The target is a sigma factor, or one domain of it: MSNIESLEKFLKDYSCIDCKIRNLELEIEEFESTLITGVDTSREAISKTYKISSTVEDSTIRKEKLEKELNHLRFMKKKMDNVQSCLNEKEKTLLNIFMGISCNSGAAIKYNVTEQTICTWKRKLLIKISNLVYFKESLKIS

The starting binder is a nanobody (VHH): DVQLVESGGGLVQPGGSLRLSCAASESLASIDEMAWYRQGPGEQRELVAVIDNRLETEYADSVKGRFTISRDNAKNMVYLLMSNLRPEDTAVYYCNRDGYPPWGQGTQVTVSS

The two are predicted to dock like this:
């Protein structure tokens, strides 16, 4: 998947990124609570000890996977927050279209330009943001 | 802000050529993209051509192969060479840095037989 395609997919979900982050935090908190209260190996038979030990390993692996995903979302959010600080008012309006908050026709009316012009502006903005977000990869070609 | 003054418009016959000029009041070197837009009677503004400070260009499908945008940062000028003009190219042409108001007065191009 190209950097442009990946960025478009990410932007569609970006309006919900704080919610996704908070839900992941809650999932991790639930695993921590389950590990403390739901496991009691002190009086179990050897076969039950095997089951409990395997369940703890599975839960730990799942928690680590969730933590990696959370760290990734936090990192991408920080990058996009920084990118937004560098956008002008027109570019922020165009970004809202990618996030599904507004539409091409509304922007065309606001700026008194054709929708074809809005589509061109959007494509150019997407390339600009892609170069800012994937800076290392943009340097590979030049 | 940078002041942009368009010139070079006029009346031409179909198949004719014109060269539009855009003079900037300040250095163009700090401005990444410069563009030409046009607005026909009763129409919204249409992006016609874009050129960046690396001299990469892009054109609307309706003008590809007929129009050429260029820029001279040393002279603070942007140009639009229009050839093989058609009646549908009749419009007020505007030079603008990113399509953001305010727009200049523009220069009228009229293609009529």
């Amino acid at each position: 998947m190209s950097n442009i395609e990946s960025l478009e997919k990410f932007l569609k979900d970006y309006s919900c990124i704080d919610c996704k982050i908070r839900n992941l935090e809650l999932e991790i908190e639930e695993f921590e609570s389950t590990l403390i209260t739901g496991v009691d190996t002190s009086r179990e038979a050897i076969s039950k000890t095997y089951k409990i030990s395997s369940t703890v390993e599975d839960s730990t692996i799942r928690k680590e996977k969730l933590e990696k995903e959370l760290n990734h979302l936090r990192f991408m959010k920080k990058k996009m927050d920084n990118v937004q600080s560098c956008l002008n008012e027109k570019e922020k309006t165009l970004l809202n279209i990618f996030m599904g908050i507004s539409c091409n026709s509304g922007a065309a009316i606001k700026y008194n330009v054709t929708e074809q012009t809005i589509c061109t502006w959007k494509r150019k903005l997407l390339i600009k943001i892609s170069n800012l977000v994937y800076f290392k990869e943009s340097l590979k070609i030049s | 802000d940078v002041q942009l003054v368009e010139s070079g418009g006029g009346l031409v016959q179909p198949g004719g050529s014109l060269r539009l000029s855009c003079a900037a009041s300040e250095s163009l070197a700090s401005i990444d993209e410069m563009a030409w837009y046009r607005q026909g009677p009763g129409e919204q503004r249409e992006l016609v051509a874009v050129i960046d400070n690396r001299l990469e260009t892009e054109y609307a499908d309706s003008v590809k192969g007929r129009f050429t945008i260029s820029r001279d940062n040393a002279k603070n000028m942007v140009y639009l060479l229009m050839s093989n003009l058609r009646p549908e190219d009749t419009a007020v042409y505007y030079c603008n840095r990113d399509g953001y108001p305010p727009w200049g007065q523009g220069t009228q191009v009229t293609v009529s037989s």

Numbering runs sequentially along each chain, not by an antibody scheme. The site comprises the target's helical residues Lys90, Ala108, Ile109, Tyr111, Thr117, Thr120, Trp121, Arg123 and Lys124, and loop residues Asn112 to Thr114. The nanobody's framework meets that loop through Gln44 and Arg45, target Trp121 through Tyr37, and target Thr117 and Thr120 through Leu47. Its CDRs face the site's basic side chains. All structures and binding outcomes here come from computation, not from measurement.

The first design is p.Glu33Asp + p.Asp98Phe + p.Tyr100Arg. In CDR1, Glu33 forms a salt bridge with target Lys124. In CDR3, Asp98 makes a backbone hydrogen bond to target Lys90, while Tyr100 rests against that lysine and hydrogen-bonds to target Glu89. The variant is predicted to bind far more weakly than the start and has no reliable pose. Losing an acid and adding a base near lysines may be unfavorable.

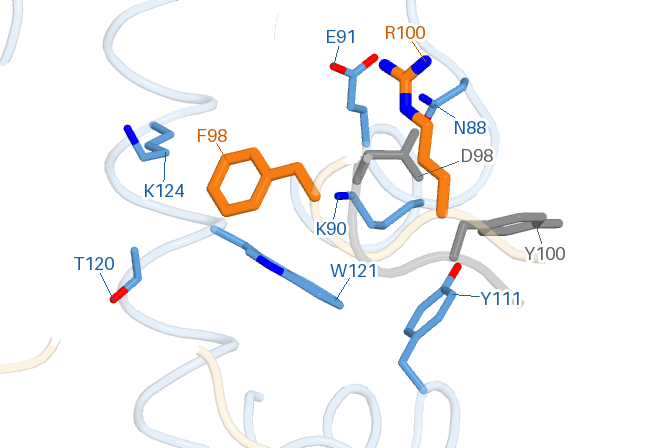
p.Asp98Phe + p.Tyr100Arg laid onto the earlier pose near target Lys90 and Lys124, with old side chains gray, new ones orange and target residues blue. In every panel, a dashed line is a polar contact in that particular model; the description keeps to bonds found in a majority of the models.

Next, p.Glu33Gln + p.Asp98Glu alters the acids touching target Lys124 and Lys90. Predicted binding is again much worse, with no dependable placement. Glutamine cannot form a salt bridge and glutamate is longer than aspartate; either could matter.

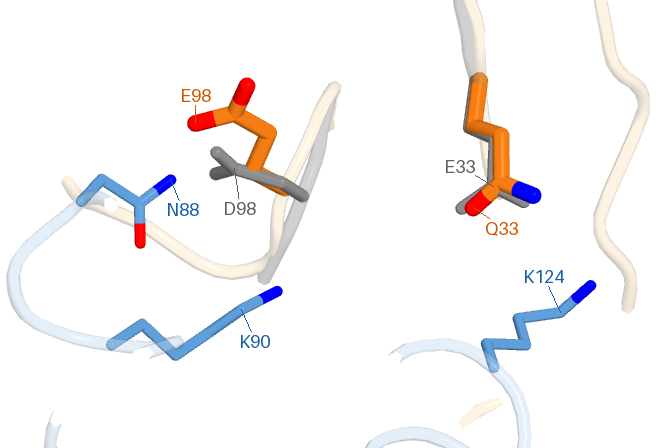
p.Glu33Gln + p.Asp98Glu laid onto the earlier pose near target Asn88, Lys90 and Lys124.

On its own, p.Asp98Tyr changes the residue whose backbone bonds to target Lys90. It is predicted to destabilize the complex, and the pose is uncertain. Although the original bond uses the backbone, the side chain appears to matter, perhaps through its small size or its charge.

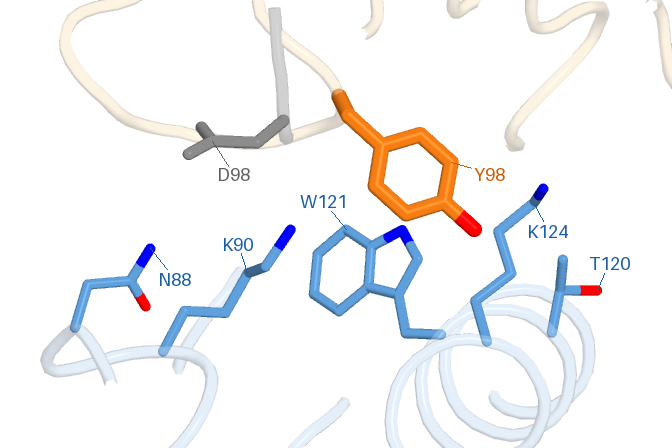
p.Asp98Tyr with target Lys90, Trp121 and Lys124.

In CDR2, p.Glu58Gln replaces an acid that pairs with target Arg123 and Lys124. This design is a poorer predicted binder and cannot be placed with confidence. Glutamine is similar in shape, so the missing charge is the likely cause in this setting.

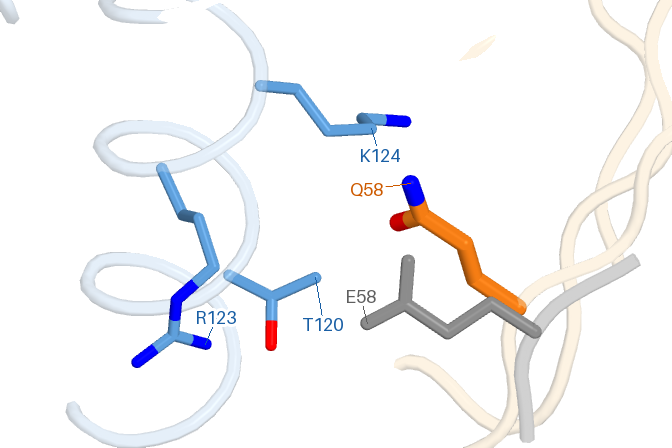
p.Glu58Gln with target Thr120, Arg123 and Lys124.

With p.Glu33Lys, the CDR1 partner of target Lys124 becomes basic. The design is predicted to bind far worse, and no convincing pose emerges. Repulsion between lysines probably replaces the attraction.

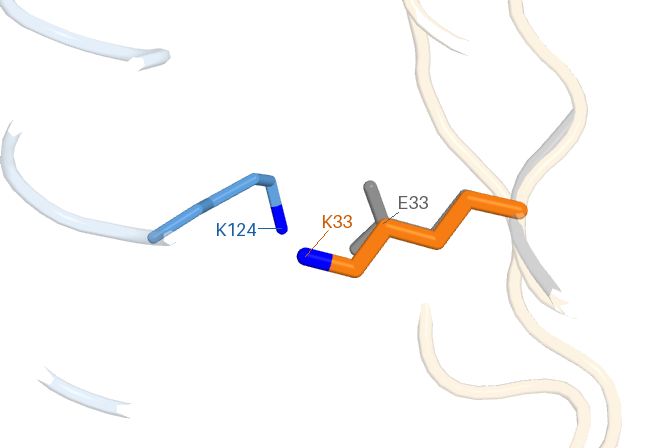
p.Glu33Lys laid onto the earlier pose beside target Lys124.

The pair p.Glu58Lys + p.Tyr100Phe changes the acid facing target Arg123 and Lys124 and the ring touching target Glu89 and Lys90. Much weaker binding is predicted, without a trustworthy pose. Charge reversal is the likelier culprit, though the tyrosine's hydroxyl is lost too.

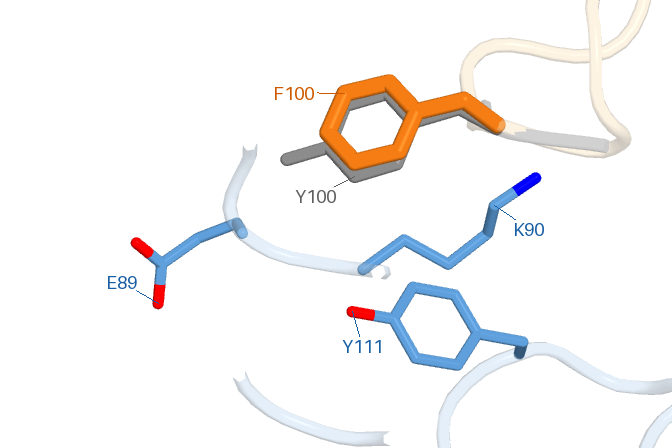
p.Tyr100Phe with target Glu89, Lys90 and Tyr111.

In p.Val50Ser + p.Leu55Gly, both substitutions fall in CDR2, where Val50 leans on target Lys124 and Leu55 has no lasting target contact. The design is predicted to bind more tightly and becomes the best design so far. Ser50 hydrogen-bonds to the lysine, while Gly55 stays out of contact. The new bond may help, but so may a change in loop flexibility.

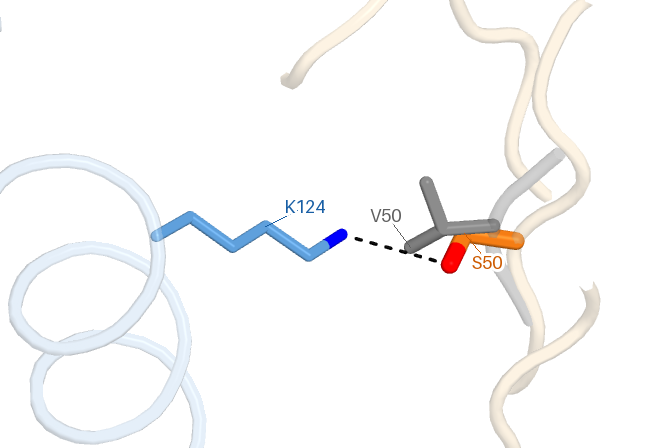
p.Val50Ser beside target Lys124.

On this new background, p.Ser50Lys + p.Asp98Ser + p.Tyr100Arg changes the serine bonded to target Lys124 and two CDR3 residues touching target Lys90. It is predicted to destabilize the complex greatly, leaving the pose unresolved. Every substitution shifts the charge toward positive, which probably suits this basic surface poorly.

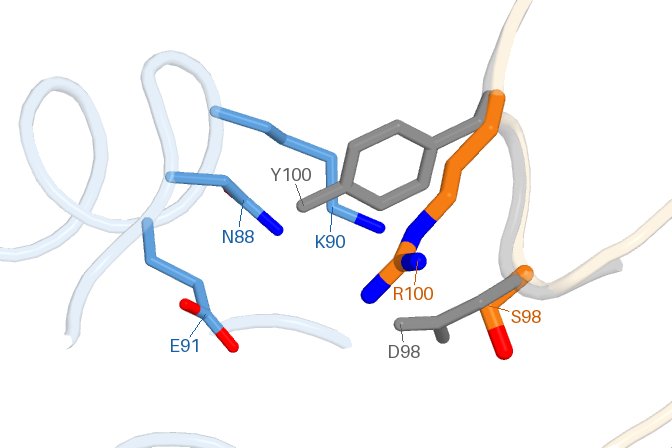
p.Asp98Ser + p.Tyr100Arg laid onto the earlier pose near target Asn88, Lys90 and Glu91.

Next comes p.Glu58Asp + p.Gly99Leu. Glu58 now pairs with target Arg123, and Gly99 in CDR3 only grazes target Lys90 and Trp121. The result is predicted to bind worse than the best design so far. Asp58 keeps the salt bridge and touches target Lys124, and Leu99 presses against the residues that glycine grazed, but Asp98 loses its backbone bond. Added bulk may displace CDR3.

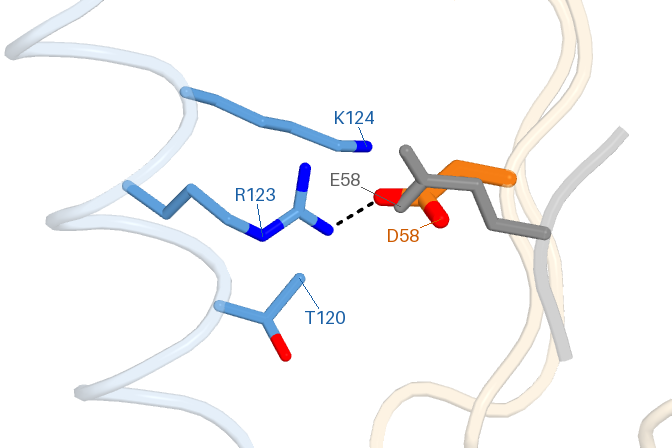
p.Glu58Asp with target Thr120, Arg123 and Lys124.

Taken alone, p.Tyr100Phe removes the hydroxyl from a ring lying against target Lys90. Predicted binding is about the same. Phe100 keeps that contact and also reaches target Tyr111, so the hydroxyl seems dispensable here.

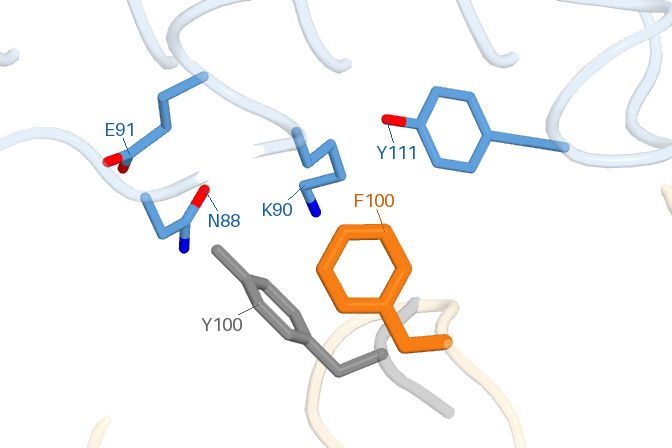
p.Tyr100Phe with target Lys90, Glu91 and Tyr111.

The design p.Ser50Glu + p.Glu58Gln + p.Tyr100Gln alters residues contacting target Lys124, Arg123 and Lys90, respectively. It is predicted to bind about as well as the best design so far. Glu50 forms a salt bridge with Lys124, Gln58 merely brushes target Thr120 and Arg123, and Gln100 still lies against Lys90. The new acid may offset the one removed.

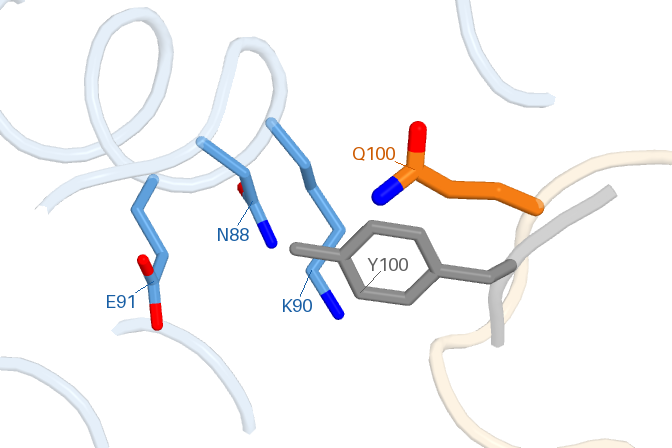
p.Tyr100Gln with target Asn88, Lys90 and Glu91.

In p.Glu33Asp + p.Asp98Val + p.Gly99Ala, the old residues pair with target Lys124, bond to target Lys90, and skim Lys90 and target Trp121, respectively. This is a far poorer predicted binder. Asp33 retains the salt bridge and Ala99 makes only faint contact, while Val98 trades the Lys90 bond for contact with Lys124. That points toward CDR3, without isolating a cause.

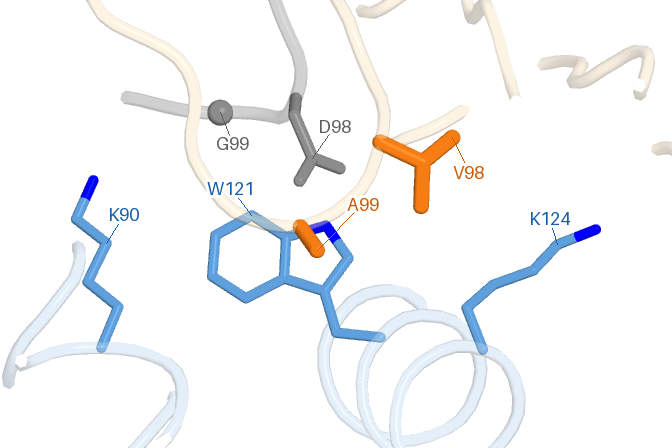
p.Asp98Val + p.Gly99Ala with target Lys90, Trp121 and Lys124.

With p.Glu33Asp + p.Glu58Asp + p.Tyr100Phe, the acids facing target Lys124 and Arg123 shorten, and the ring against target Lys90 loses its hydroxyl. Predicted binding hardly changes. The salt bridges and ring contact persist, suggesting that charge matters more than length at these acidic positions.

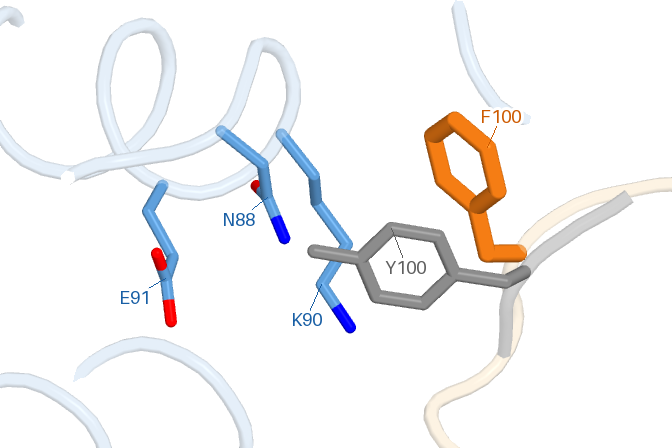
p.Tyr100Phe with target Asn88, Lys90 and Glu91.

The combination p.Ser50Val + p.Tyr100Glu replaces the serine bonded to target Lys124 and the ring against target Lys90. The predicted stability of the complex is essentially unchanged. Val50 scarcely reaches Lys124, while Glu100 lies along Lys90 and hydrogen-bonds to its backbone. One bond may compensate for the other, or neither may contribute much.

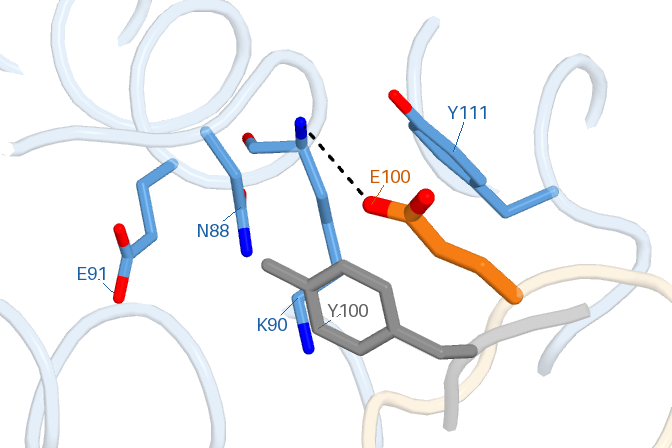
p.Tyr100Glu with target Lys90, Glu91 and Tyr111.

In p.Asp32Asn + p.Thr57Pro + p.Glu58Asp, only Glu58 has a steady target partner, Arg123; Asp32 in CDR1 and Thr57 in CDR2 have none. The design is predicted to stabilize the complex and becomes the best design so far. Asp58 keeps the salt bridge, and Asn32 and Pro57 stay off the target. The contacts do not explain the gain, though proline may stiffen CDR2.

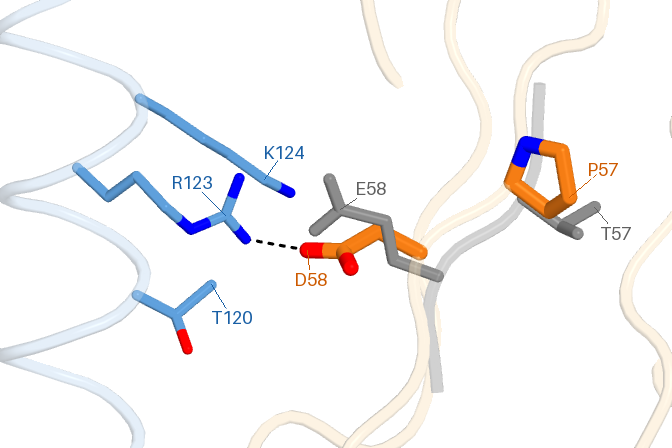
p.Thr57Pro + p.Glu58Asp with target Thr120, Arg123 and Lys124.

Building on that design, p.Asp98Glu + p.Gly99Thr changes the aspartate bonded to target Lys90 and the glycine that skims Lys90 and target Trp121. It is predicted to bind more weakly. Glu98 preserves the backbone bond, and Thr99 lightly touches target Asn88 and Lys90. Keeping the bond and charge is apparently not enough; larger side chains may strain the loop.

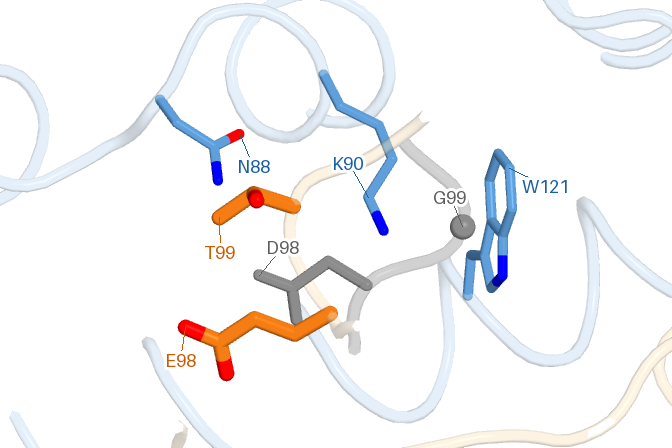
p.Asp98Glu + p.Gly99Thr with target Asn88, Lys90 and Trp121.

The single substitution p.Tyr100Leu replaces a ring that now rests against target Lys90 and Tyr111. The variant is a better predicted binder and is carried forward. Leu100 touches the same residues, so the contacts alone do not explain the improvement. A compact aliphatic side chain may fit more comfortably against the lysine's hydrocarbon stem and the target's ring.

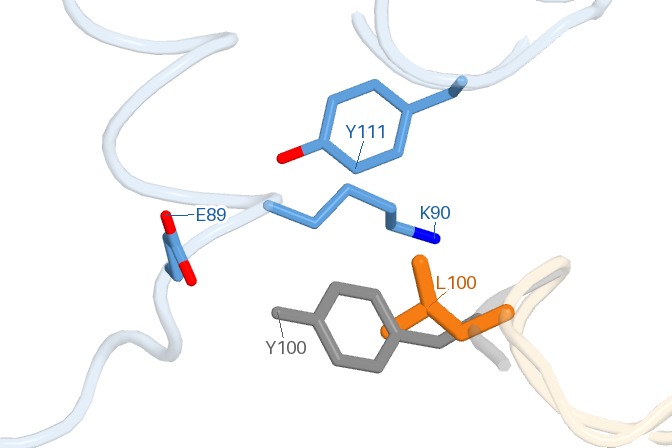
p.Tyr100Leu with target Glu89, Lys90 and Tyr111.

That design is the best overall, carrying p.Asp32Asn + p.Val50Ser + p.Leu55Gly + p.Thr57Pro + p.Glu58Asp + p.Tyr100Leu. It is predicted to bind far better than the start, although confidence in its interface is only moderate.

Its sequence is: DVQLVESGGGLVQPGGSLRLSCAASESLASINEMAWYRQGPGEQRELVASIDNRGEPDYADSVKGRFTISRDNAKNMVYLLMSNLRPEDTAVYYCNRDGLPPWGQGTQVTVSS

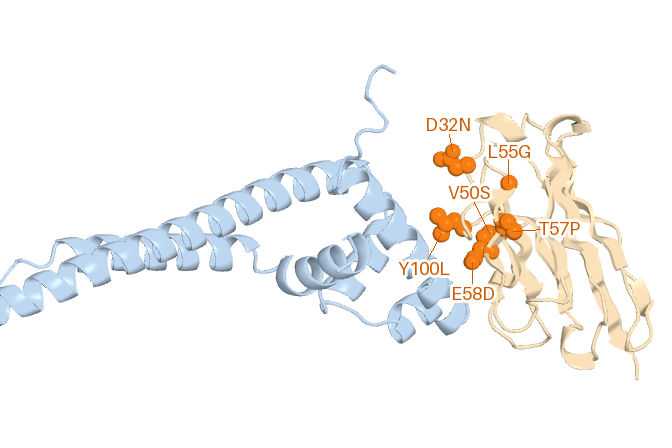
The final complex, with the target pale blue, the binder pale orange and side chains that differ from the start as orange spheres.

For this target, the predictions favor acids facing Arg123 and Lys124: glutamate or aspartate at binder positions 33 and 58, with serine at 50 offering a hydrogen bond. In CDR3 they favor keeping Asp98 and Gly99, since every design altering either has worse predicted binding, though Gly99 is never changed alone. Position 100 tolerates several side chains, with leucine preferred against target Lys90 and Tyr111. The binder's Asn32, Gly55 and Pro57 accompany predicted gains but have no individually established role.

The framework's Tyr37, Gln44, Arg45 and Leu47 hold target Trp121, the 112–114 loop, Thr117 and Thr120 through hydrogen bonds and packing; alternatives there are untested. The predictions argue against adding lysine or arginine opposite this basic surface, removing an interface acid without compensation, and enlarging binder residues 98 and 99.